# Editing a minibinder against dihydroneopterin aldolase

The starting design was a helical minibinder of 63 residues, which lay with its third helix along a dihydroneopterin aldolase from Hyphomicrobiales. All structures and binding changes described here were a computational model's predictions, not observations.

Target: MNDVADKTMPRKGKQENAGGSAGVEAPRRDVIFVRDYVLDCEIGVYTNEKGVTQRVRISVDVEIDATDEALNDDIAHTFDYDVIINGVRDVALNGHINLTETIAEEIAAHCLAHPRAHLVKVKVEKLDKAPGSVGVEIVRQRVGS

Starting binder: MSEAIKRVIALGYTPEELRRMAEETGSRLLFSAYFRSVFLRNKRRRRERNEREGYYERKRRAQ

Toward one end of that helix, the binder's S32 and F35 sat against the target's A113. In the middle, F39, N42 and R46 gathered around the target's E106. Farther along, N50 and the fourth helix's Y55 met the target loop bearing H96. Each trial edited the best design so far, the incumbent, and was compared with it.

Trial 1. S37A replaced a third-helix serine that made no lasting contact with the target. On this prediction, the edit would strengthen binding, and it was kept. The alanine made no lasting contact either, but the binder's S32 gained a hydrogen bond to the target's R142, and R46 one to the backbone of the target's V91. Alanine favors helices more than serine does, so it may have steadied the binding helix.

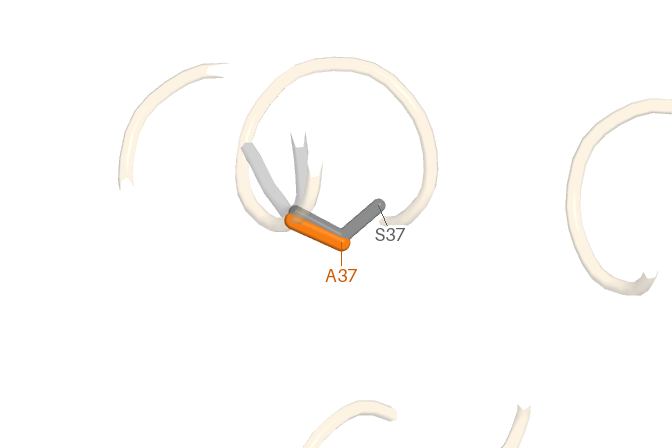
S37A with the old binder overlaid on the new pose, old side chain gray and new orange; target residues, blue in these close-ups, are too distant to appear here. Throughout, dashed lines are the polar contacts of just the one model drawn; the text goes by what most predictions agree on, which may be fewer bonds.

Trial 2. R28W+Y55L changed both ends of the interface. R28 had formed a salt bridge with the target's D65 and hydrogen bonds with P115 and R142, while Y55 had hydrogen-bonded to the target's E42 and rested against G95 and H96. The variant was predicted to bind far worse. It could not be placed reliably on the target, so there were no new contacts to read. Leucine lacks tyrosine's hydroxyl and tryptophan cannot form a salt bridge, and either loss could have mattered.

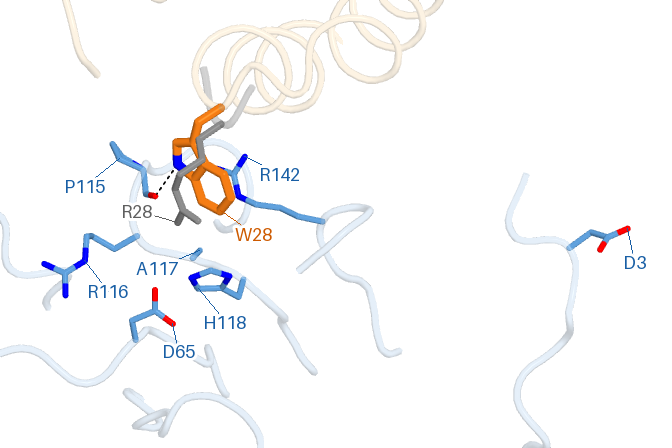
R28W near the target's D65, P115 and R142.

Trial 3. F31W+R46N enlarged a ring that lay against the target's R142 and V143 and shortened a well-connected arginine. R46 had hydrogen-bonded to the backbone of the target's V91 and N94, leaned on I97 and paired with E106. Relative to the incumbent, predicted binding was far weaker, with no trustworthy pose. Asparagine presumably lacked the reach and charge for that job, though the tryptophan may have contributed.

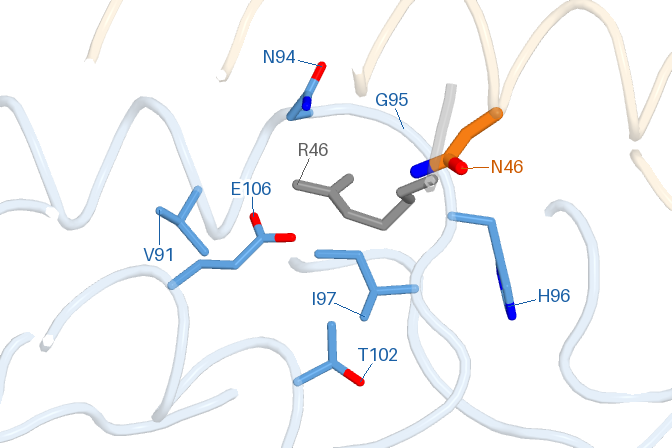
R46N among the target's V91, N94, I97 and E106.

Trial 4. R19K+S32R+R46I altered R46 along with R19, a second-helix residue with no persistent target contact, and S32, which had hydrogen-bonded to the target's A113 and R142. With these edits, binding was expected to drop sharply, and the pose was uncertain. Isoleucine cannot supply arginine's polar bonds, and an arginine at 32 might have been crowded or repelled beside the target's R142.

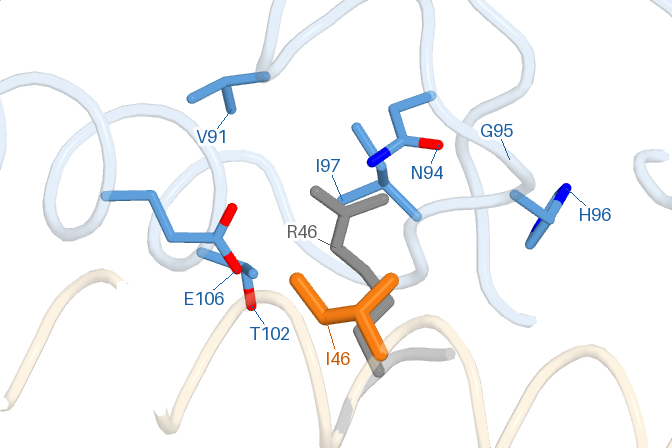
R46I overlaid on the earlier pose, with the target's V91, N94, I97 and E106.

Trial 5. R28E+F35Y reversed the charge that had paired with the target's D65 and added a hydroxyl to the ring lying against the target's A109, L112, A113 and R142. On this prediction, binding would be far stronger, and both edits were carried forward. E28 formed a salt bridge with R142, while Y35 hydrogen-bonded to the backbone of V143. The binder's F31 also reached the target's G144, and Y34 reached V143. Better charge matching and an anchored ring were both plausible causes, but neither edit was tried alone.

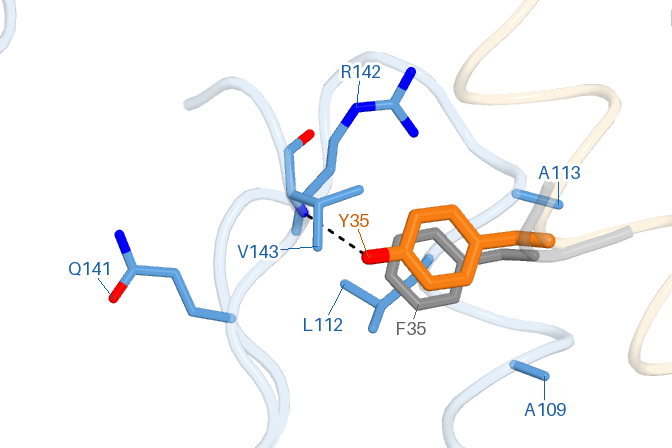
F35Y beside the target's L112, A113, R142 and V143.

Trial 6. R19Q+E28Y+Y55A replaced R19, now against the target's V143; E28, paired with R142; and Y55, resting on the target's E42, G95 and H96. This variant was predicted to bind far worse. Q19 and A55 lost touch with the target, Y28 kept only the backbone hydrogen bond, and the binder's K59 lost its salt bridge to the target's E42. Removing the ring at 55 may have loosened the fourth helix, although the other edits also cost contacts.

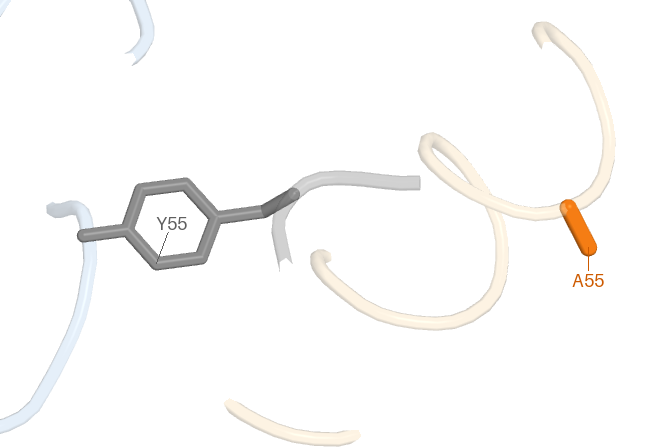
Y55A with the old binder overlaid on the new pose and no target residue near enough to draw.

Trial 7. Y35N+R36F+R49Q exchanged the tyrosine spanning the target's L112, A113, R142 and V143, plus arginines that only grazed the target, R36 near H110 and A113 and R49 near H96. Against the incumbent, it was expected to bind far more weakly. N35 retained L112 and A113 but lost R142 and V143, F36 settled against A113, and Q49 made no lasting contact. The distant K59 salt bridge also went. Asparagine's short reach seemed the likeliest cause.

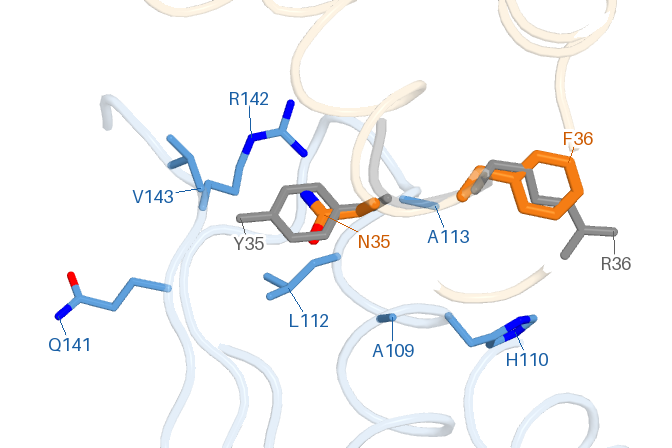
Y35N+R36F with the target's H110, L112, A113, R142 and V143.

Trial 8. E28T+F39Y removed the charge facing the target's R142 and added a hydroxyl to the ring against the target's V91, E106 and H110. Computed binding stayed about level, and the incumbent stood. T28 kept the backbone hydrogen bond to R142 and touched P115. Y39 held E106 and H110 but left V91, and the binder's K43 lost its salt bridge to the target's D90. The edits were either each tolerated or offset one another.

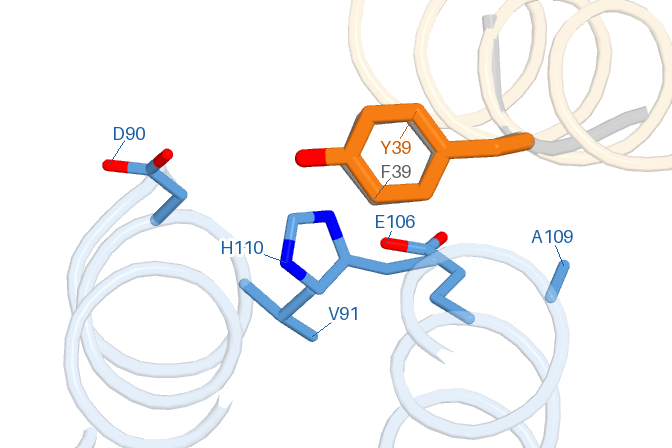
F39Y near the target's D90, V91, E106 and H110.

Trial 9. E28T alone replaced the glutamate paired with the target's R142. On this prediction, it would make little difference, and it was not adopted. Threonine again kept the backbone hydrogen bond and met P115. The salt bridge therefore looked dispensable, and F39Y appeared to have been roughly neutral in trial 8.

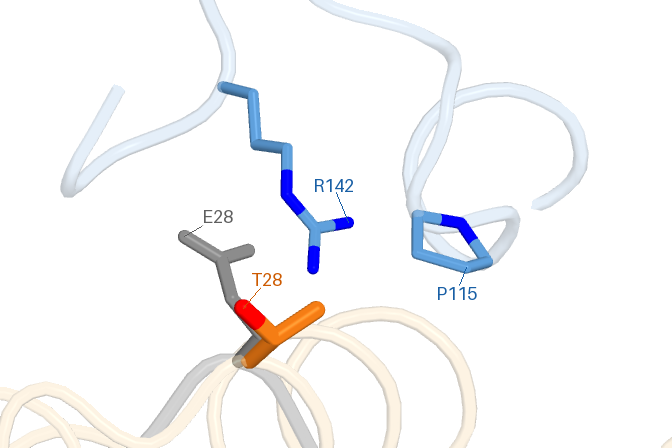
E28T beside the target's P115 and R142.

Trial 10. R36K+F39W changed the arginine brushing the target's H110 and A113 and enlarged the ring against V91, E106 and H110. The variant was predicted to bind worse. K36 only skimmed A113, and W39 kept E106 and H110 but not V91. Despite new hydrogen bonds from the binder's Y35 and R49, S32 no longer nestled against A113 and R46 lost its bond to V91. The bulkier ring may have nudged the helix out of place.

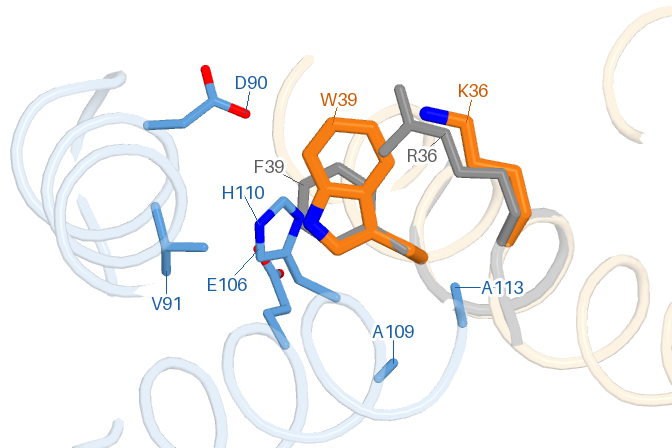
R36K+F39W with the target's V91, E106, H110 and A113.

Trial 11. R46Y+E53L replaced the arginine linking the target's V91, N94 and E106, and a glutamate now only fleetingly near the target's K50. Relative to the incumbent, modelled binding was far poorer, and no dependable pose emerged. With E53 so lightly engaged, suspicion fell mainly on the loss of arginine's charge and hydrogen-bond donors.

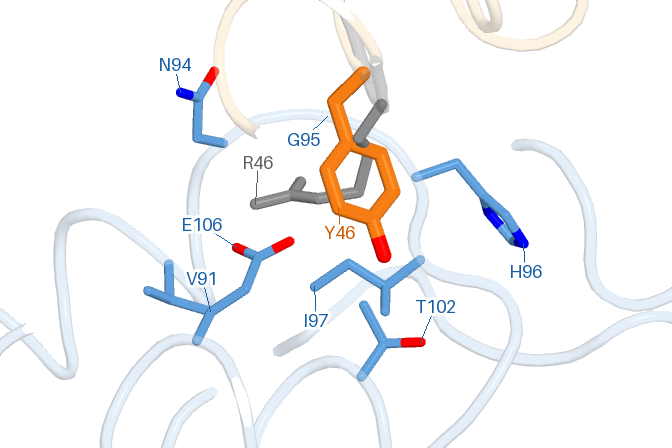
R46Y overlaid on the earlier pose, with the target's V91, N94, I97 and E106.

Trial 12. E28L+F31Y+R46G changed the partner of the target's R142, added a hydroxyl to the ring against V143 and G144, and removed the side chain that bridged to E106. Binding was expected to fall steeply, and the binder's position was unresolved. Glycine offers none of arginine's interactions and tends to weaken helices, though the other edits could have shared the blame.

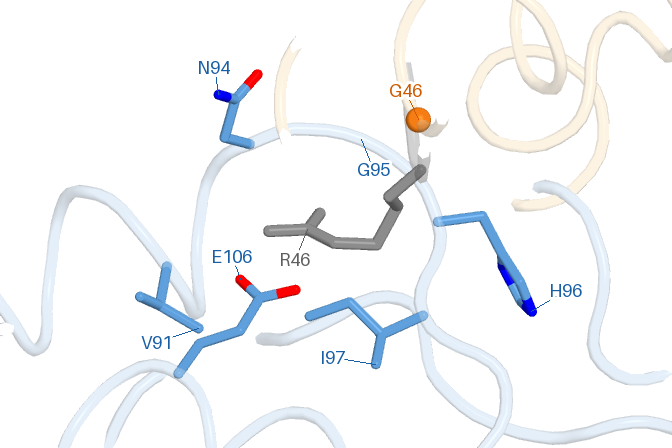
R46G overlaid on the earlier pose, with the target's V91, N94, I97 and E106.

Trial 13. E28D+Y35Q+N50L shortened the acid facing the target's R142, replaced the ring reaching V143, and exchanged an asparagine hydrogen-bonded to the backbone of the target's H96. On this prediction, binding would weaken. D28 hardly reached R142, Q35 lay against A109, L112 and A113 without reaching V143, and L50 touched G95 instead of H96. Each edit gave up a polar interaction, so the cost may have been shared.

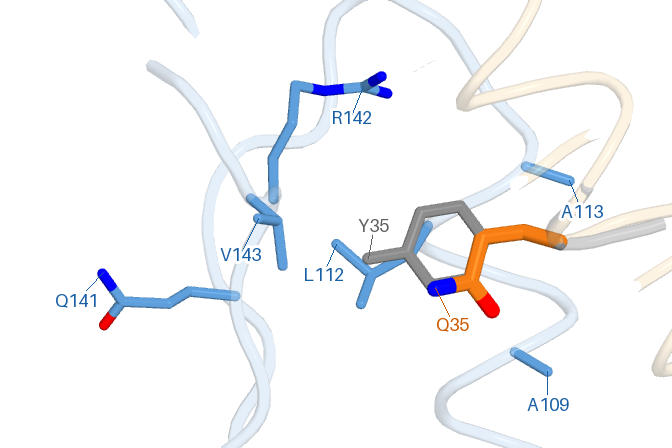
Y35Q with the target's A109, L112, A113 and V143.

Trial 14. E28W+N42D+E53R replaced the glutamate paired with the target's R142, the asparagine against E106, and the glutamate near K50. This variant was computed to bind far worse, and it had no reliable pose. Like charges offered one explanation, since D42 would have faced the target's E106 and R53 its K50. The tryptophan's bulk offered another.

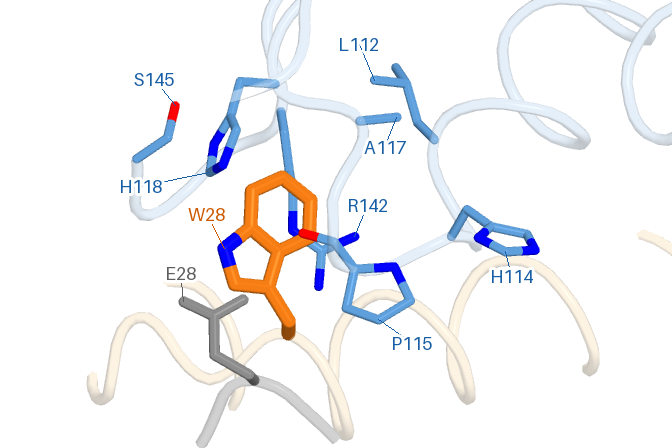
E28W overlaid on the earlier pose, near the target's H114, P115 and R142.

Trial 15. E28T+F39Y+N42A repeated the edits of trial 8, at the target's R142 and H110, and also trimmed the asparagine against E106. Compared with the incumbent, it was predicted to bind better, and all three edits were kept. T28 retained its backbone bond, A42 still touched E106, and the binder's Y39 and V38 reached the target's A109. Y35 added a hydrogen bond to the backbone of Q141, and R49 one to that of H96. Only N42A distinguished this variant from trial 8, so it earned the credit in this background, perhaps because a small, uncharged, helix-favoring residue sat more snugly beside E106.

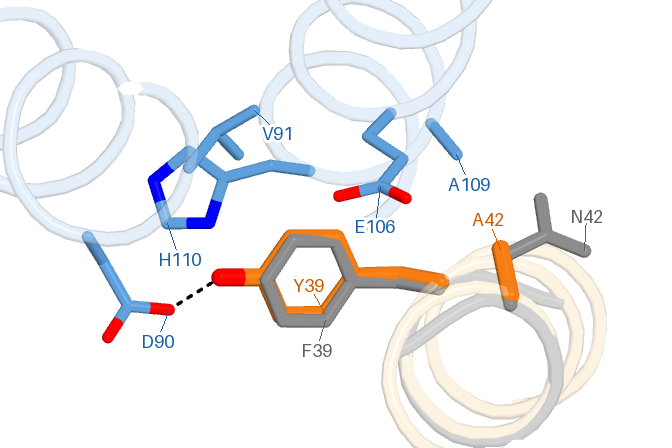
F39Y+N42A beside the target's E106, A109 and H110.

Trial 16. Y35S removed the ring that covered the target's L112, A113, R142 and V143 and hydrogen-bonded to the backbone of Q141 and V143. With this edit, computed binding dropped steeply. Serine touched only L112 and A113, and a new contact between the binder's I5 and the target's P115 did not compensate. As with asparagine and glutamine, the side chain apparently could not span the site, and here no other edit clouded the result.

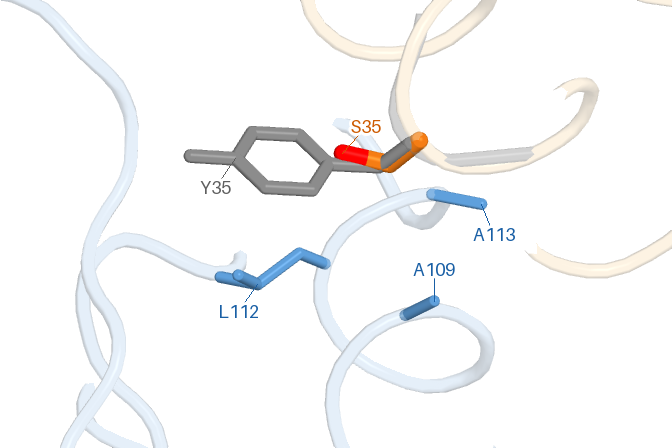
Y35S with the old binder overlaid on the new pose, near the target's A109, L112 and A113.

The best design overall came from trial 15 and carried R28T+F35Y+S37A+F39Y+N42A. It was predicted to bind far better than the starting design, with a confidently modelled interface.

Final binder: MSEAIKRVIALGYTPEELRRMAEETGSTLLFSAYYRAVYLRAKRRRRERNEREGYYERKRRAQ

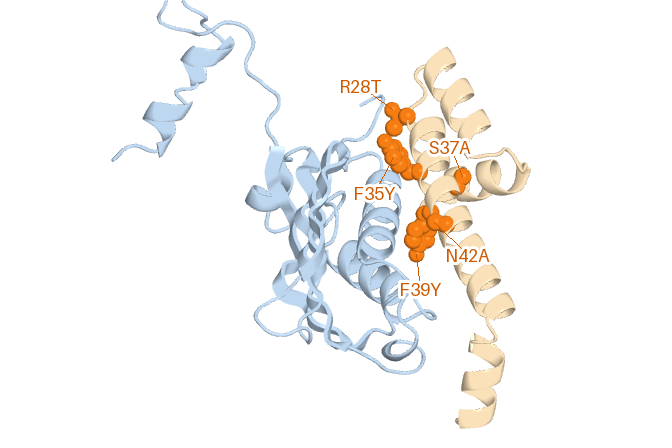
The final complex, with the target pale blue, the binder pale orange and the side chains changed from the start as orange spheres.

For this target, the predictions favored a steady helix with tyrosine at binder position 35, its ring across the target's L112 and A113 and its hydroxyl at the backbone of Q141 and V143. Smaller polar residues there fared poorly. They also favored arginine at 46, bridging the target's E106 and the backbone of V91 and N94, and tyrosine at 55, against the target's E42 and H96. Every variant lacking either fared far worse, although each carried other edits too.

Around these anchors, the predictions favored alanine at binder positions 37 and 42, and accepted glutamate or threonine at 28 and phenylalanine or tyrosine at 39. On the less certain evidence of combined edits, they argued for keeping the binder's F31, S32 and N50, and against bulky rings at 28, tryptophan at 39 and an acid at 42 facing the target's E106.